# Side-chain swaps in a minibinder against HypA

The target is hydrogenase maturation factor HypA from the PVC group.

Target sequence: MHELGIAETILQRVEAIRVENGAVGIAAVQLQIGDLSGVDVFSLELAFGVATENTRFADTRWEFERIAASVACRACGATTTPDGPFPICMACDSTDVEIVAGRELMIDTVEVASTAD

Starting binder: QRRRLRVLYNPNGGDPSKNPYMFENLSHAEQLEIFSEYRDMYLASGDPKYLRRYEAGRDAVMKKIAAQ

Folding the sequences together gives this model.
Amino acid sequence: MHELGIAETILQRVEAIRVENGAVGIAAVQLQIGDLSGVDVFSLELAFGVATENTRFADTRWEFERIAASVACRACGATTTPDGPFPICMACDSTDVEIVAGRELMIDTVEVASTAD
Amino acid sequence: QRRRLRVLYNPNGGDPSKNPYMFENLSHAEQLEIFSEYRDMYLASGDPKYLRRYEAGRDAVMKKIAAQ
């Protein structure tokens, strides 16, 4: 499952952020996942469950923001949101489109935790 | 105490070509399989828009095959 490799890469970055900020833990991570990123949110959530089990991240909340796709059609000029995981114009059904949003696959924010006061 | 940090980190360095699961990086057979979902939607609903989308996607992939 390619989402497990993505999850592990994200965890490495999150751990680096924790260390860089002198934090004792990570309370939450907000991810932005575009509908045309090729990444399935459900599969990625399962992947984080596997990757974080019995680690310092076991209680980290993984928050996913799906970013709607937007394609600009070269055939008809419309900008539309596809109804599936493939870039197609919803106005004229052309596949000759430019993806203007929906490729997102990124960490937006990380909520670090210090010791309790 | 909790503090929220804005990170804006992309695991593949923001390079779509390194994501083998993105639609444009799939094999032509995989791309055709994805468009066949529109054919199934047409058969289930009778809505002609799904047939048009299936045919457009099929024809686009077949053009890519022919151009190789």

All structures and binding effects here are computed, not measured.

## 1. M41R

Given M41R, the model expects improved binding. The methionine, in the binder's first helix, has no lasting contact with the target. Arginine forms a salt bridge with target D83, hydrogen-bonds to its backbone and rests against target F86. A long, positive side chain plausibly suits this pairing of an acid and an aromatic ring. This mutant becomes the running best.

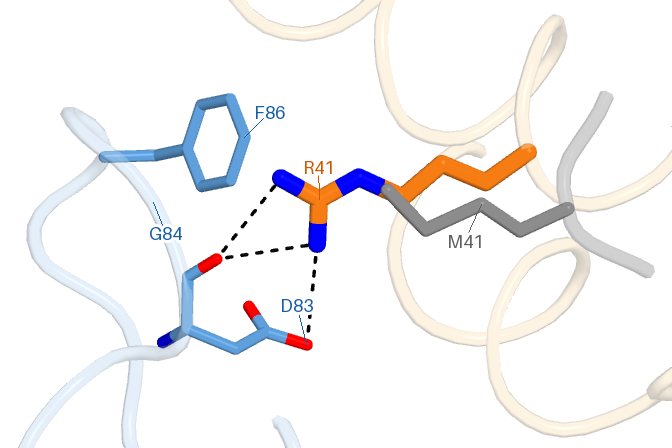
M41R beside target D83, G84 and F86, with the old side chain gray, the new one orange and target residues blue. Only one of the repeated predictions is pictured each time, with dashes for its possible hydrogen bonds; the text counts only contacts that most of the models share.

## 2. F35I

According to the prediction, the F35I mutant binds about as well as the running best. Both side chains reach from the first helix to target F86, so isoleucine seems an adequate hydrophobic substitute. Nearby, binder F23 gains contact with that ring while binder I34 and E37 lose it. The swap is not kept.

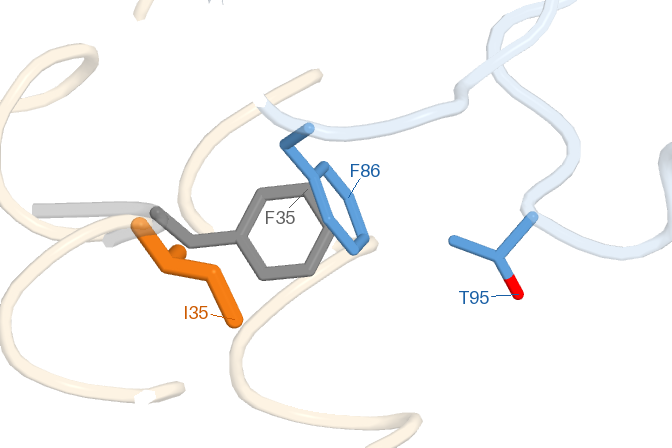
F35I with target F86 and T95.

## 3. F35W

The F35W mutant's predicted affinity is higher than that of the running best. Where phenylalanine meets only target F86, tryptophan also reaches target P87, I88 and T95, and binder I34 picks up target P85. The larger ring probably helps by covering more of this mostly nonpolar loop. F35W joins M41R in the running best.

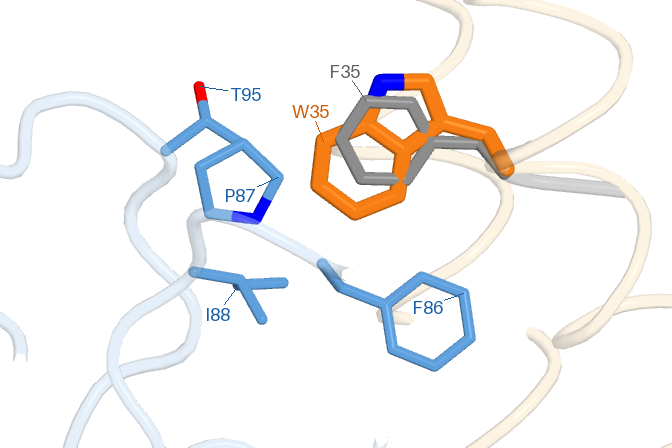
F35W with target F86, P87, I88 and T95.

## 4. R53Y

As a result of R53Y, a great deal of predicted affinity is lost. This second-helix arginine forms salt bridges with target D83 and D93 and lies along target I88 and M90. Tyrosine has no positive charge to offer those acids, a likely cause, although the model cannot place the mutant reliably enough to show its contacts. R53 stays.

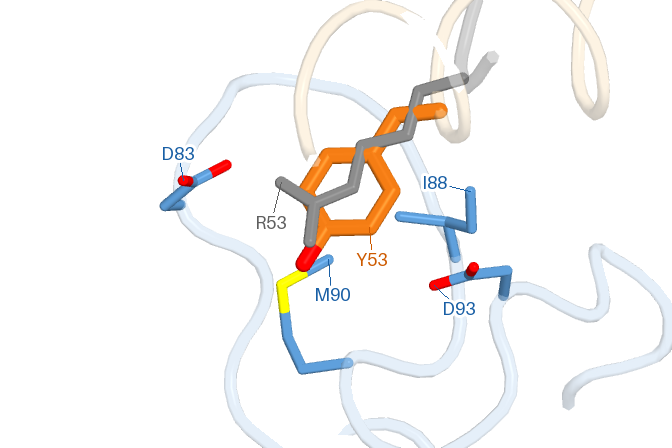
R53Y with target D83, I88, M90 and D93.

## 5. V7N and F23W

Per the model, binding after the loop swaps V7N and F23W moves neither up nor down appreciably. Asparagine keeps the backbone hydrogen bond to target D108 but gives up valine's packing against target I17, I107, T109 and V110. Tryptophan touches target P87, as phenylalanine does. Elsewhere, binder L8 loses backbone bonds while binder N10 and L26 gain contacts, so the effects may offset each other. Neither swap is kept.

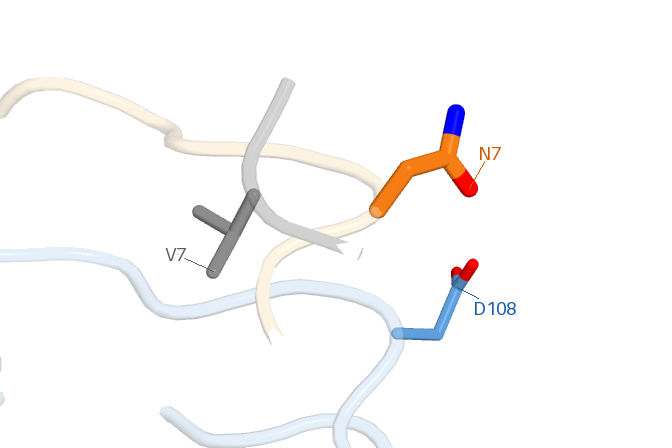
V7N with target D108, the old binder overlaid on the new pose.

## 6. P11S and M22S

Given P11S and M22S together, the model expects stronger binding. Both sit in a binder loop. Position 11 loses its contacts with target T9 and L105, while serine 22 stays against target R103 and gains a backbone-to-backbone hydrogen bond with target S37.

Binder N19 and Y21 now meet target L105, and N19 also bonds to the backbone of target R103. The loop may settle more closely with serines in it, but neither swap can be credited alone. Both enter the running best.

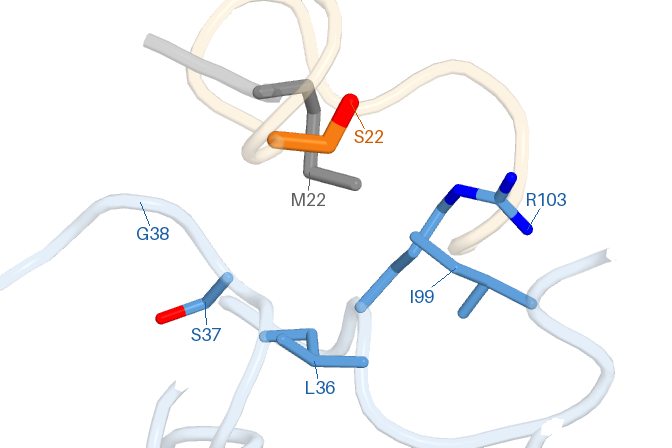
M22S with target L36, S37, G38, I99 and R103.

## 7. I34L

According to the prediction, the I34L mutant binds worse than the running best. Isoleucine in the first helix touches both P85 and F86 of the target, whereas leucine retains only P85. The two side chains are equal in size, which suggests that the position of the branch matters for reaching the ring. I34 stays.

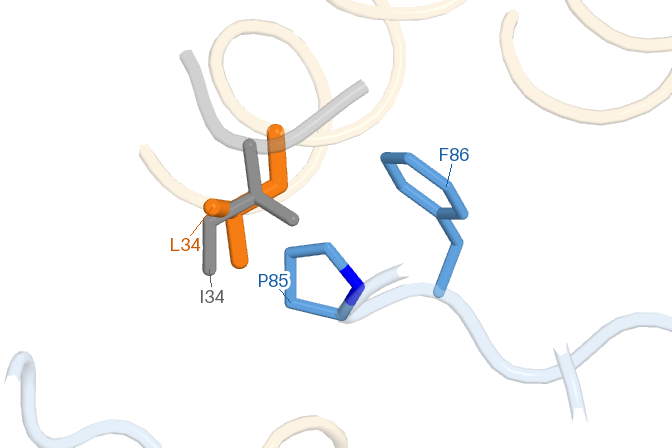
I34L with target P85 and F86.

## 8. L5E and Y9D

With L5E and Y9D, modelled affinity seems about the same as the running best's. Glutamate, on the binder's strand, loses target N21, and its backbone bonds to target V112 instead of V110, suggesting a shifted strand pairing. In the following loop, aspartate forms a salt bridge with target R13 but loses the backbone bond to target I107. The new charge pair may balance the losses. Neither swap is carried forward.

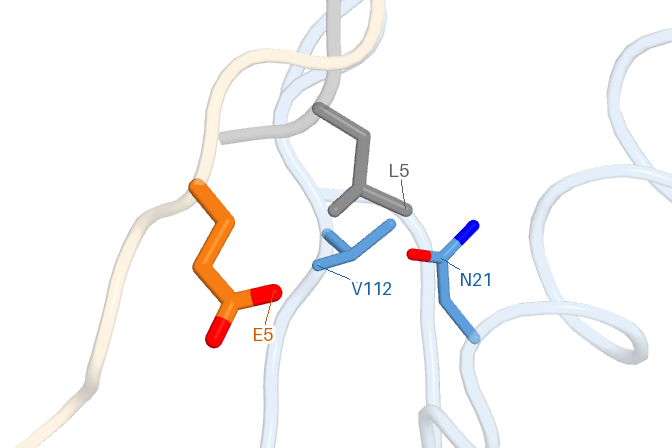
L5E with target N21 and V112, the old binder overlaid on the new pose.

## 9. G57Q

As a result of G57Q, computed affinity falls sharply. This second-helix glycine only grazes target T95. There may be no room for a longer side chain, but that remains a guess because the mutant yields no trustworthy bound structure. G57 stays.

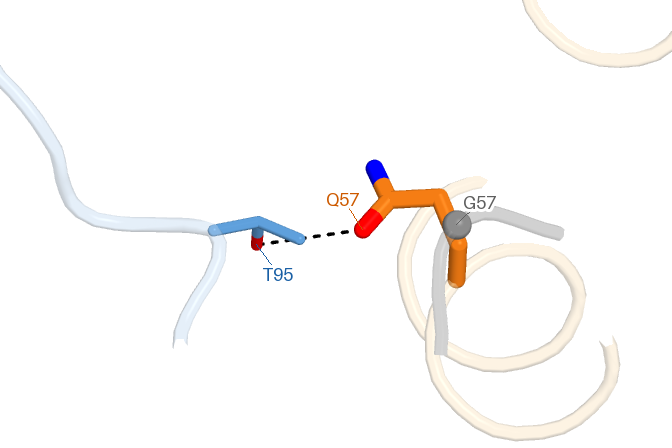
G57Q with target T95.

## 10. L5I

Per the model, binding after L5I stays roughly level with the running best. Isoleucine preserves the strand's contacts with target N21 and V112 and its backbone bond to target V110, as one might expect of a conservative swap. A new salt bridge between binder R2 and target D117 brings no evident benefit. L5 stays.

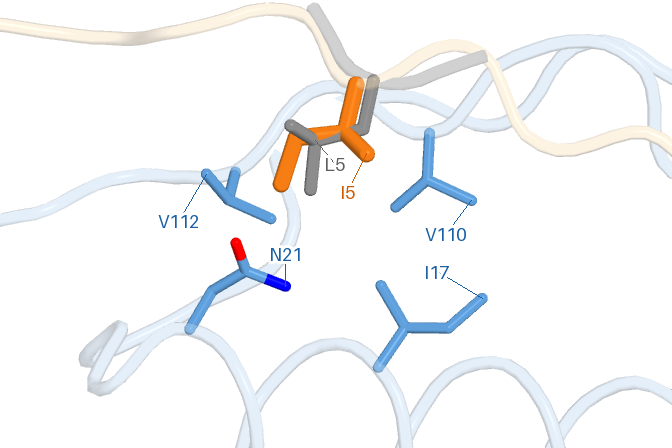
L5I with target I17, N21, V110 and V112.

## 11. L5F and A60S

Given L5F and A60S, the model expects essentially unaltered binding. Phenylalanine still lies against target N21 and V112, though the backbone bond to target V110 disappears. In the second helix, serine firms up alanine's marginal contact with target T95. These changes may be minor or may cancel, and neither is kept.

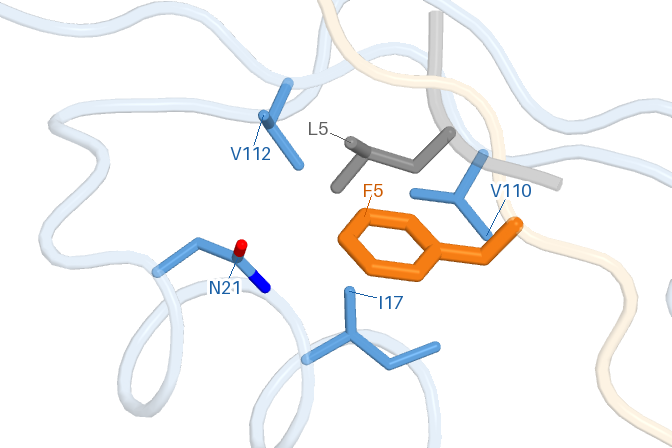
L5F with target I17, N21, V110 and V112.

## 12. S22A and I34D

According to the prediction, the mutant with S22A and I34D binds far worse than the running best. Alanine retains the loop's backbone bond to target S37 and its contact with target R103. Aspartate, however, scarcely reaches target P85 and F86, which isoleucine covers. A short, charged group facing that nonpolar patch is the likelier cause, though neither swap is tested alone. Both are dropped.

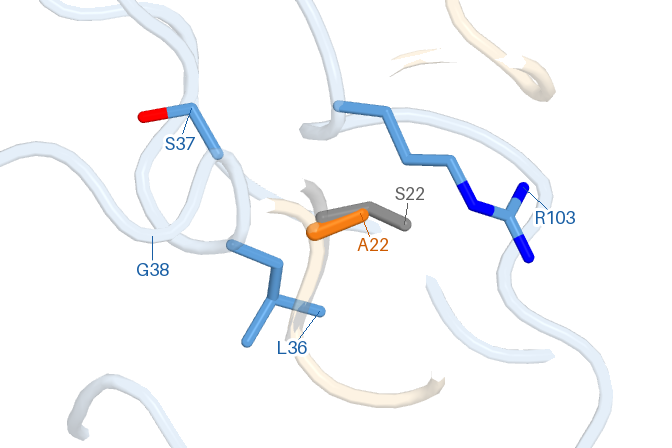
S22A with target L36, S37, G38 and R103.

## 13. H28P

The H28P mutant's predicted affinity appears to match that of the running best. Neither residue makes a persistent contact with the target. Proline often disrupts helices, but it may be tolerated this near the start of the first one. The running best is unchanged.

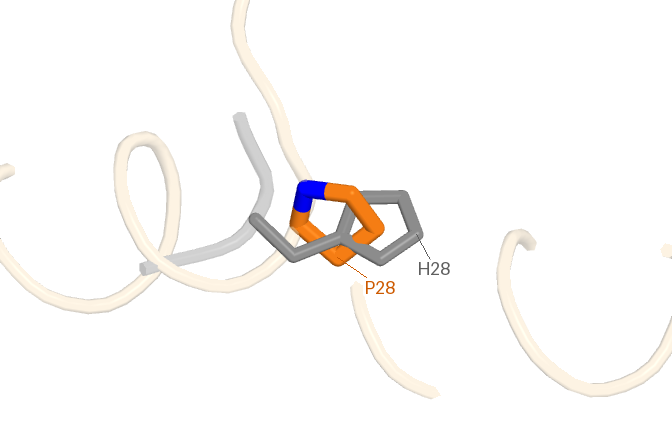
H28P, with no target residue near enough to be drawn.

## 14. L26M

As a result of L26M, modelled affinity is neither noticeably gained nor lost. Both side chains extend from the binder's loop to target G38. Glycine presents only backbone, which either of these similarly sized hydrophobic residues can presumably cover. L26 stays.

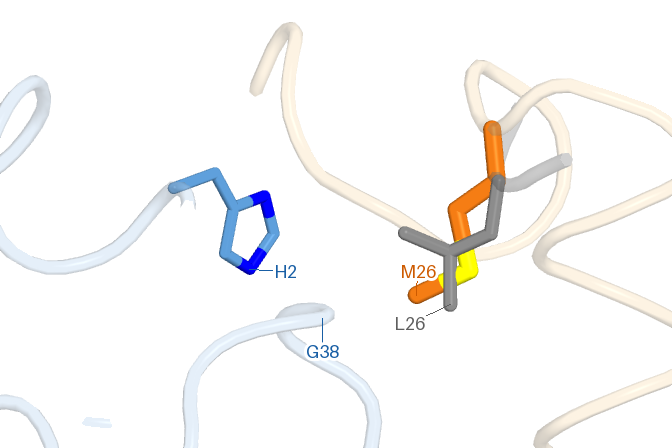
L26M with target H2 and G38.

## 15. S22R

Per the model, binding after S22R moves downward from the running best. Arginine puts a positive charge beside target R103, and the backbone bond to target S37 is lost. Binder N19 and Y21 also let go of target L105, although binder S11 gains a backbone bond to it. Charge repulsion and added bulk probably unsettle the loop. S22 stays.

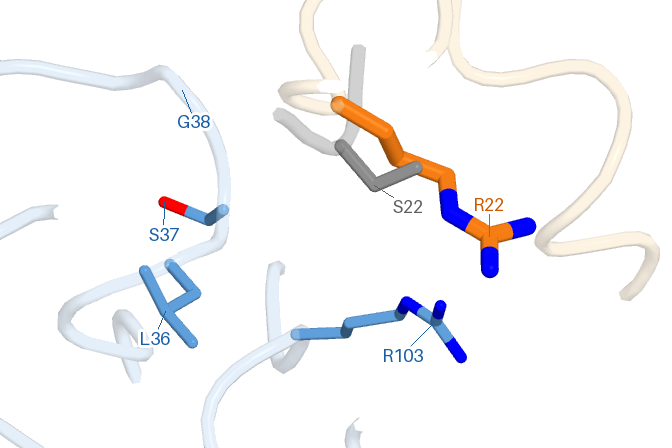
S22R with target L36, S37, G38 and R103.

## 16. R3G

Given R3G, the model expects little change in binding. The strand's arginine hydrogen-bonds to the backbone of target N21, and both touches and pairs backbones with target V112. Glycine pairs with target S114 instead, and binder V7 loses target I107. The contacts do not explain why these losses cost so little. The swap is not kept.

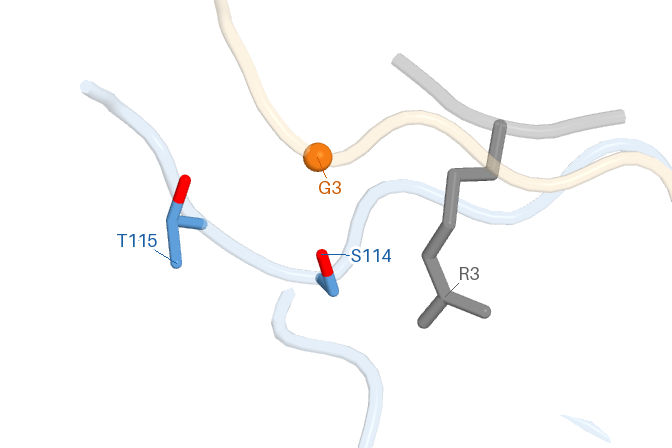
R3G with target S114 and T115, the old binder overlaid on the new pose.

## The resulting design

The overall best is mutant 6, which carries P11S, M22S, F35W and M41R. It is predicted to bind far better than the starting binder, with moderate confidence in the modelled interface.

Final binder: QRRRLRVLYNSNGGDPSKNPYSFENLSHAEQLEIWSEYRDRYLASGDPKYLRRYEAGRDAVMKKIAAQ

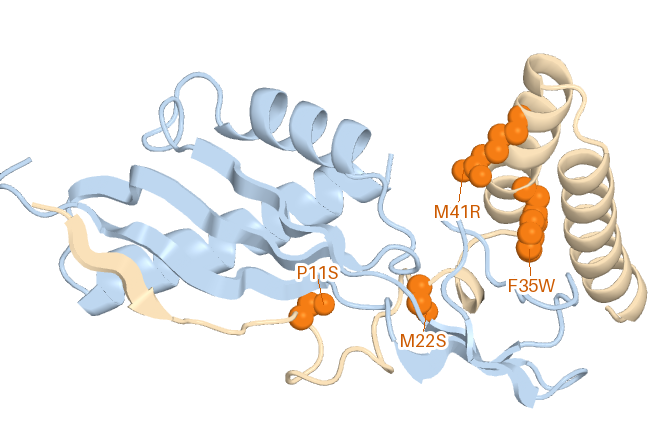
The whole final complex, with the target pale blue, the binder pale orange and side chains that differ from the start as orange spheres.

## What HypA wants from a binder

The predictions favor nonpolar packing flanked by positive charge along the target loop from D83 to T95. On the binder, that means a broad tryptophan ring at 35, isoleucine at 34 against target P85 and F86, and arginines at 41 and 53 for target D83, with the latter also reaching target D93.

Near target S37 and R103, they favor a small, uncharged residue at binder position 22, with serine tested alongside serine at 11. The binder's N-terminal segment pairs backbones with target I107 to S114 and tolerates varied side chains, though no mutant at positions 3, 5, 7 or 9 improves predicted binding.

On the binder, the predictions argue against leucine and probably aspartate at 34, tyrosine in place of R53, glutamine in place of G57, and arginine at 22.